# Mutations in a minibinder against a Nitrososphaeria exosome subunit

The target was an exosome subunit from Nitrososphaeria, or possibly one domain of it.

Target sequence: MFSSLDISILVHATEDENKILNHILENFRLPTNVVTIDCVKTEGHWKNPIMRLIVSTSSDIERLYTDLCNQLRINYGSEDLDKYLKNNLDERGSLYIRLDKQKLCARTILLSDTDAVRMIFKKKGKFEK

Starting binder sequence: PELIEKLRRLLEAFPDFPVEEKPDGFAVRRKRTGALLRVELDPDAVDEANVIKFVEWFAEKLQ

Here is the predicted structure of the unmutated complex.
């Protein structure tokens, strides 16, 4: 069903982007030889750097989705997960799942509305470019 | 431009990772697989050491 995944992360100056990316690659077993990483390094002129990362892949998406949902189902139960998924599916069929960034670095997959790693599962071909 | 040359020298140790200079940054792609790193830099806040470390991570991890 889904054909691609974007993982969007905001990395604050006190955080290690390599560590965060390693945890993302390991926790989800991303197919590292075919990913795209977009990185925007931005700083306020007087403040610490902020880095926005987008990790994209179109490989192995069904496994990625299934594994993530299985873990979330264990943590939240099927009823709560199904409500979350329904509420976070847009009209194009894209699914938005927001995970706690700090807990993910501790190898725990929990939903979060703040300082989150944003996972966006997209359908192929309908709205490609 | 000095950063781009440093990146090219770093990447000589890895399989075919061409570096493309962009007005706002650079891109590095592993040609065999299509793995791609695109970096946009704030010209007022370039931390070259961090950028080099990140590209090295990319090459080591995604080769």

All structures and changes in binding described here were predicted by computation, not measured.

## The pairing strand and the helix beside it

The first design combined R38E and L62V, and it was predicted to bind more weakly than the start, which remained the parent sequence. Binder R38, on strand 3, had made backbone hydrogen bonds with target I37 and C39 and a salt bridge with target D38. Binder L62, on helix 2, had rested against target T32. The mutant could not be placed reliably. Repulsion between the new glutamate and target D38 is plausible, but the shorter valine may also have contributed.

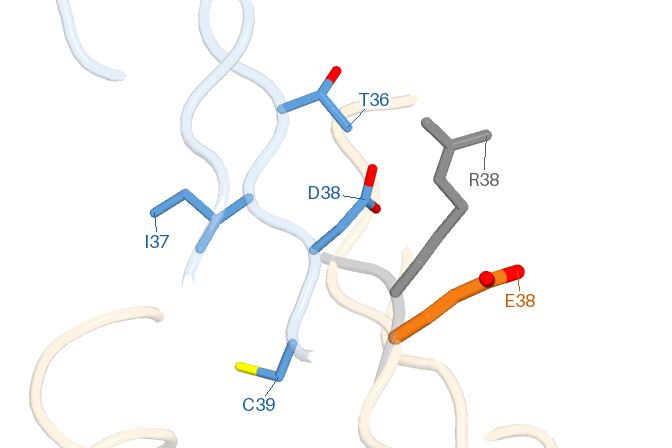
R38E beside target T36, I37, D38 and C39, with the old side chain in gray, the new one in orange and target residues in blue. Only one of the repeated predictions is pictured each time, with dashes for its possible hydrogen bonds; the text follows the consensus of the predictions, so the two can differ.

With R38Y and V39A, predicted affinity was also lower, and no dependable pose emerged. Tyrosine lacks the charge needed for the salt bridge to target D38, while alanine offers less surface to target C39, against which binder V39 had packed. Either loss could have loosened the strand.

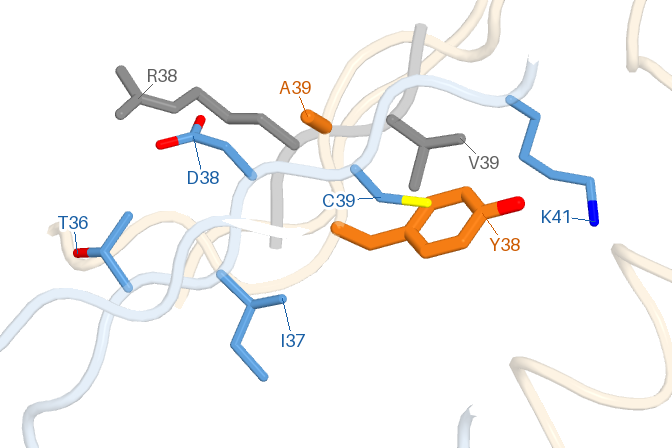
R38Y and V39A laid onto the parent's pose, near target I37, D38, C39 and K41.

L36R together with N50D weakened the modelled interaction. Binder L36 had paired its backbone with target V35 and I37 and laid its side chain on target T36. Binder N50, on helix 2, had hydrogen-bonded to target E17 and K41. The new arrangement was uncertain, but an aspartate near the acidic target E17 and the loss of leucine packing are both possible causes.

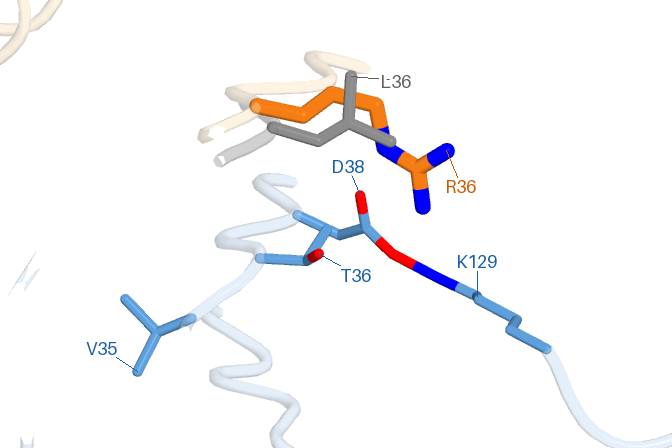
L36R with target V35, T36, D38 and K129.

The single mutation W57Y lowered predicted affinity. From helix 2, the binder's tryptophan had covered target N18, L21, N22, L25 and I37 and hydrogen-bonded to N22. The tyrosine design had no trustworthy pose. Although tyrosine is also aromatic and can donate a hydrogen bond, its smaller ring probably could not span the same patch.

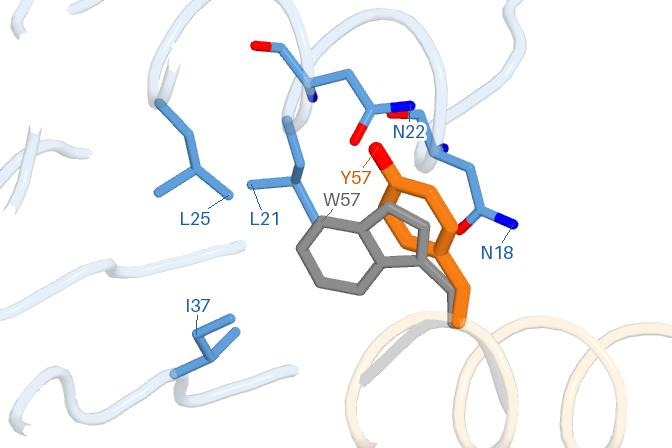
W57Y superimposed on the parent's pose, with target N18, L21, N22, L25 and I37.

The design carrying N50R was predicted to bind more tightly and became the parent sequence. In place of the asparagine's hydrogen bonds to target E17 and K41, arginine formed a salt bridge with E17 and packed against both E17 and target M51. Its long, positively tipped side chain seems to suit a spot where an acid lies beside a nonpolar residue. Nearby, binder E40 and D42 traded backbone pairing with target K41 for other contacts to that residue, and binder A45 shifted from target E43 to W46.

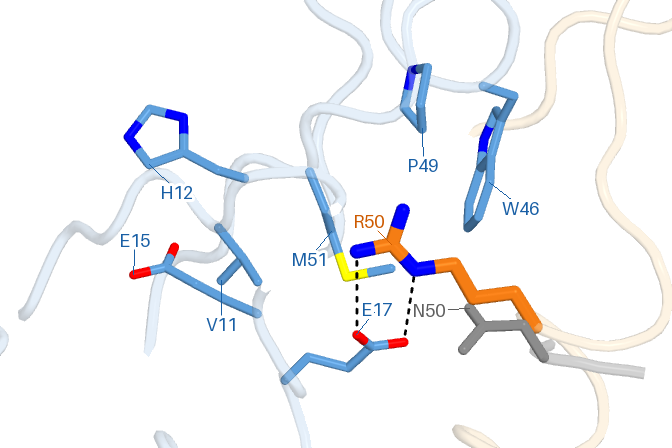
N50R among target V11, H12, E15, E17, W46, P49 and M51.

R38P made the modelled interaction far weaker, leaving no credible bound structure. Proline has no backbone NH to donate and fits poorly within a strand. It likely disrupted the pairing of binder R38 with target I37 and C39, besides removing the charge that had faced target D38.

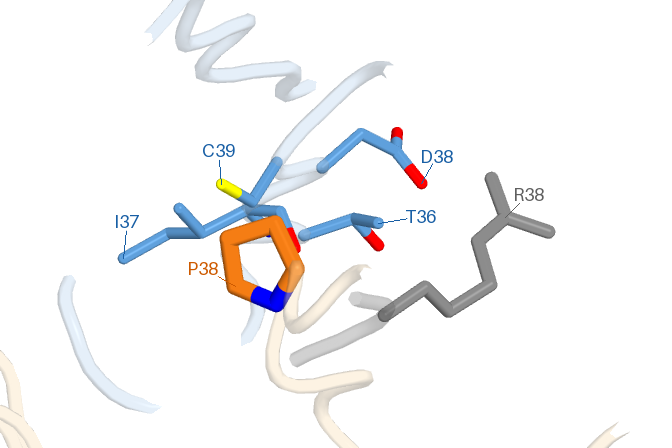
R38P laid onto the parent's pose, alongside target T36, I37, D38 and C39.

## The loop after strand 3 and the ends of helix 2

Predicted affinity fell with E40L and D42K. At binder position 40, leucine kept the backbone bond to target C39 and the packing on V40, but lost the glutamate's contacts with target K41, including a hydrogen bond to its backbone. In the following loop, binder D42 had leaned on target K41, whereas lysine only grazed it, and binder A45 left target W46. Removing acids near a target lysine may have been the cost, though the mutations were not separated.

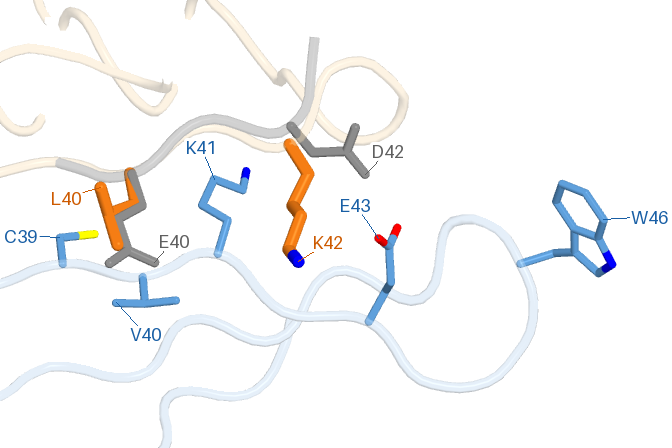
E40L and D42K with target C39, V40, K41, E43 and W46.

Next came P18E with A45N, which raised predicted affinity, so both joined N50R in the parent sequence. Binder position 18, on strand 1, had no lasting target contact before or after, and loop position 45 gave up its packing on target W46. The gains lay elsewhere: binder A35 made a backbone hydrogen bond with target N33, binder F58 packed on target I37, and binder K61 formed a salt bridge with target E26. The binder may have settled differently, but neither mutation can be credited alone.

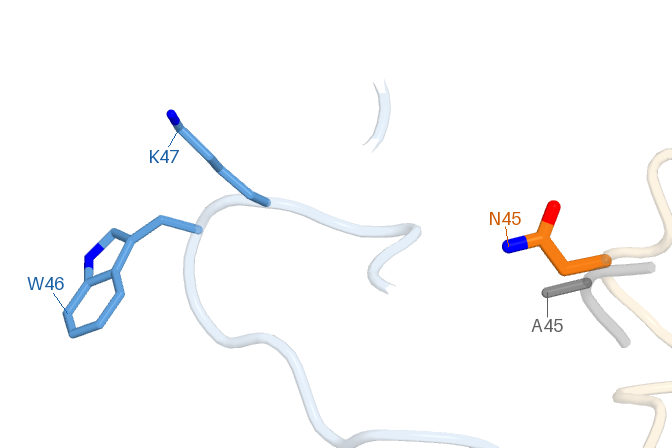
A45N near target W46 and K47.

On that parent sequence, K61H gave a weaker modelled interaction. The lysine, near the end of binder helix 2, had lain along target L25 while reaching E26. Histidine only brushed target N22 and T32. Being shorter and mostly uncharged, it presumably could supply neither the packing nor the salt bridge.

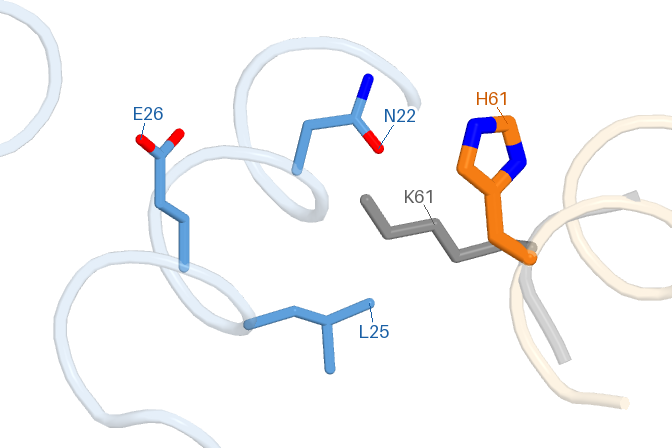
K61H with target N22, L25 and E26.

The R50L design was predicted to bind far more weakly. Leucine scarcely reached target E17 and M51 and could not form the arginine's salt bridge. Binder E40 also lost its hydrogen bond to the backbone of target K41. New contacts from binder F54 to target C39 and from binder K61 to target N22 did not compensate, suggesting that nonpolar bulk is no substitute for reach and charge at position 50.

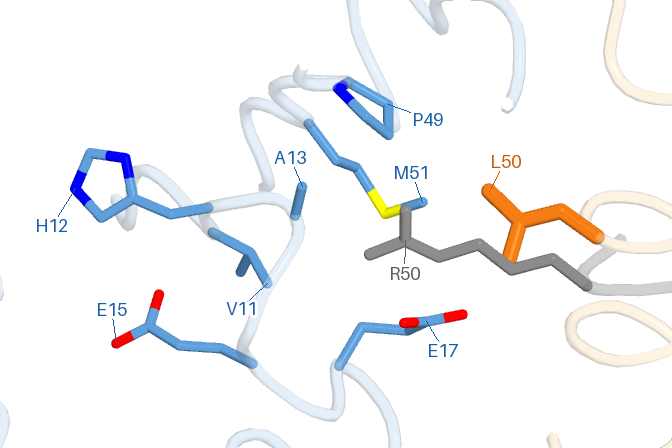
R50L among target V11, H12, A13, E15, E17, P49 and M51.

## Strand side chains and the ends of the binder

V39I left predicted affinity about the same and was not carried forward. Valine and isoleucine both packed against target C39. Both are β-branched and comfortable in strands, and the added carbon found no new partner.

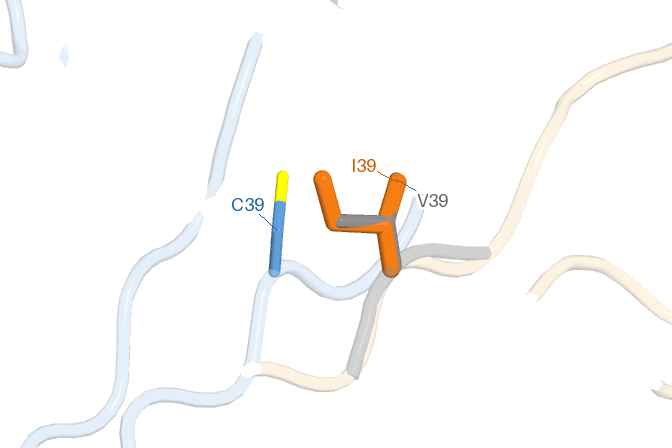
V39I next to target C39.

With L37F, predicted affinity dropped sharply. Binder L37 had packed against target I37, which binder W57 and F58 also contacted. The mutant gave no reliable complex to inspect, but a rigid phenyl ring may have overcrowded the place where the binder's strand and helix met the target.

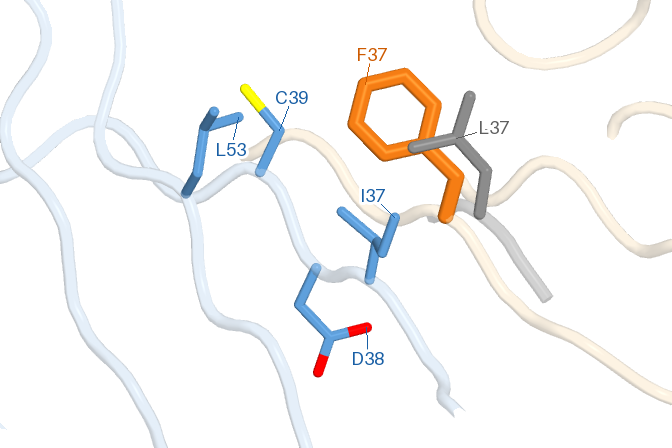
L37F with target I37, D38, C39 and L53.

The modelled interaction got stronger with E2S, which entered the parent sequence. Neither glutamate nor serine at this position, in the binder's N-terminal loop, stayed in touch with the target. The contacts do not explain the result.

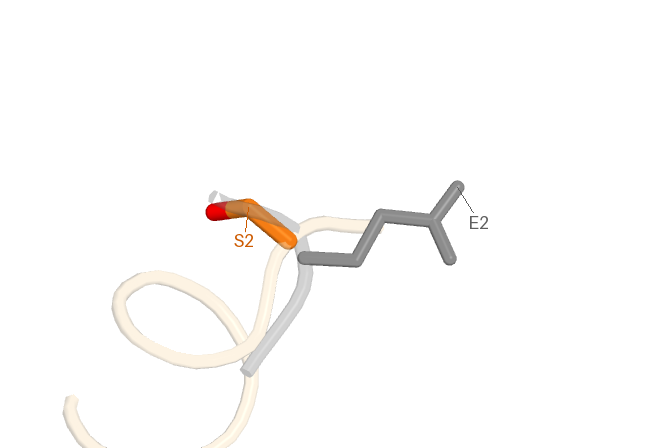
E2S, with no target residue close enough to be drawn.

A design pairing E40D with K53V was predicted to bind more weakly. Aspartate preserved the binder's backbone bond to target C39 and its packing on V40 but lost the contacts with target K41, as leucine had earlier. On helix 2, binder position 53 went from skimming target D16 and N18 to skimming only N18. The backbone bonds from binder G34 and A35 to target N33 disappeared, as did the salt bridge from binder K61 to target E26. Glutamate's length may matter as well as its charge, although position 40 was never mutated alone.

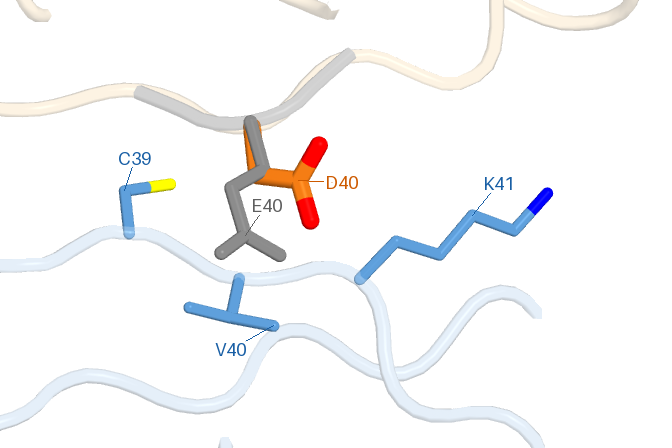
E40D beside target C39, V40 and K41.

V39M and L62M together gave higher predicted affinity, and both were kept. Binder M39 packed on target C39 as valine had. Binder M62 retained the leucine's contact with target T32 and also reached target V35, while binder K61 gained a hydrogen bond to target N22. A longer, flexible side chain at the helix end is an appealing explanation, but a contribution from M39 cannot be excluded.

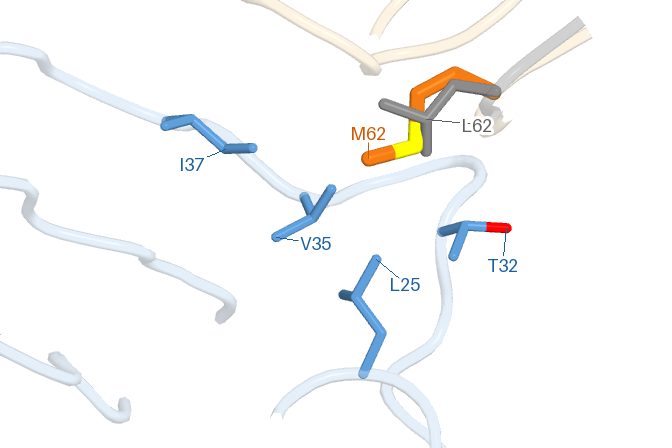
L62M with target L25, T32, V35 and I37.

## The acidic patch and the loop before strand 3

R50A lowered predicted affinity relative to this parent sequence. By then the binder's arginine was hydrogen-bonding to the backbone of target E15, in addition to its salt bridge with E17 and packing on E17 and M51. Alanine held none of these contacts, and binder F54 exchanged target L53 for C39. This again pointed to length and positive charge, though the contacts do not show why leucine cost more against its own parent sequence.

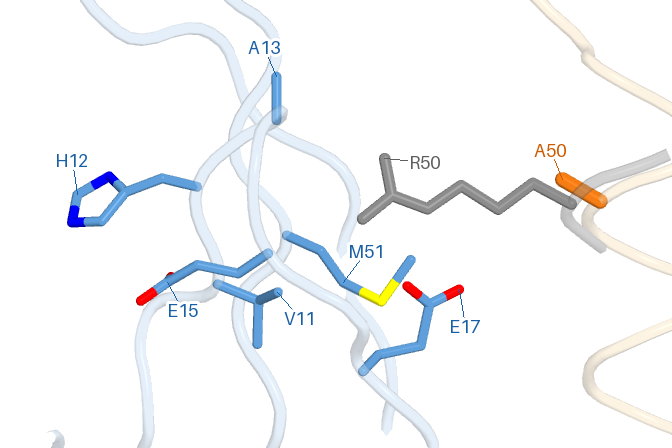
R50A among target V11, H12, A13, E15, E17 and M51.

When G34N and A35L were introduced, the modelled interaction got weaker. Both original binder loop residues had made backbone hydrogen bonds with target N33, whereas their replacements made only glancing contact around target N33 and V35. Binder K61 also lost its bond to target N22. Small residues may let this loop bring its backbone close, with glycine permitting a shape that others adopt less readily.

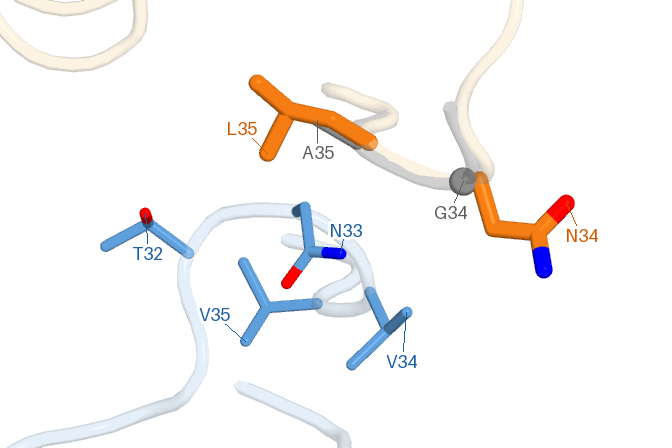
G34N and A35L with target T32, N33, V34 and V35.

## What this target wants from a binder

The best design overall carried E2S, P18E, V39M, A45N, N50R and L62M. It was predicted to bind far more tightly than the start, and its interface was modelled with confidence.

Final binder sequence: PSLIEKLRRLLEAFPDFEVEEKPDGFAVRRKRTGALLRMELDPDNVDEARVIKFVEWFAEKMQ

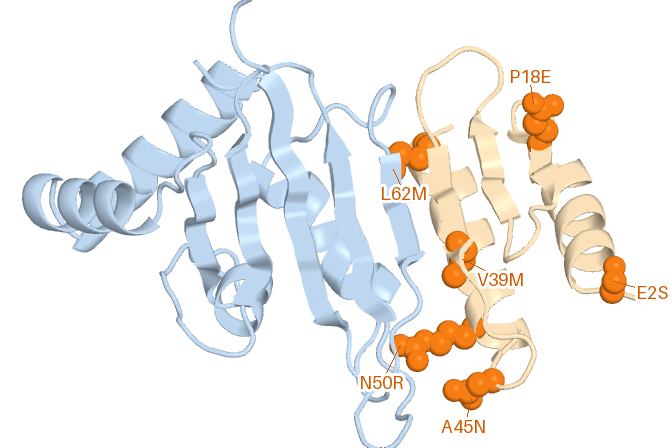
The whole final complex, with the target in pale blue, the binder in pale orange and side chains that differ from the start as orange spheres.

The predictions favored a binder strand, positions 36 to 40, whose backbone paired with target V35, I37 and C39. Along it they preferred leucines at 36 and 37, arginine at 38 opposite target D38, and glutamate at 40 within reach of target K41. Binder position 39 accepted valine, isoleucine or methionine. Small residues at 34 and 35 suited the approach to target N33. Several of these preferences rest on paired mutations and are less certain.

On binder helix 2, the models favored arginine at 50 for target E15, E17 and M51, and tryptophan at 57 over target L21, N22 and L25. Binder F54 and F58 added aromatic packing, though neither was varied. At the helix end, lysine at 61 suited target N22 and L25, and methionine at 62 reached target T32 and V35.

The largest predicted penalties came from proline at binder position 38, phenylalanine at 37 and leucine at 50. The predictions also argued against shortening the side chains at 50, 57 or 61 and, more tentatively, against placing acids opposite target D38 or E17.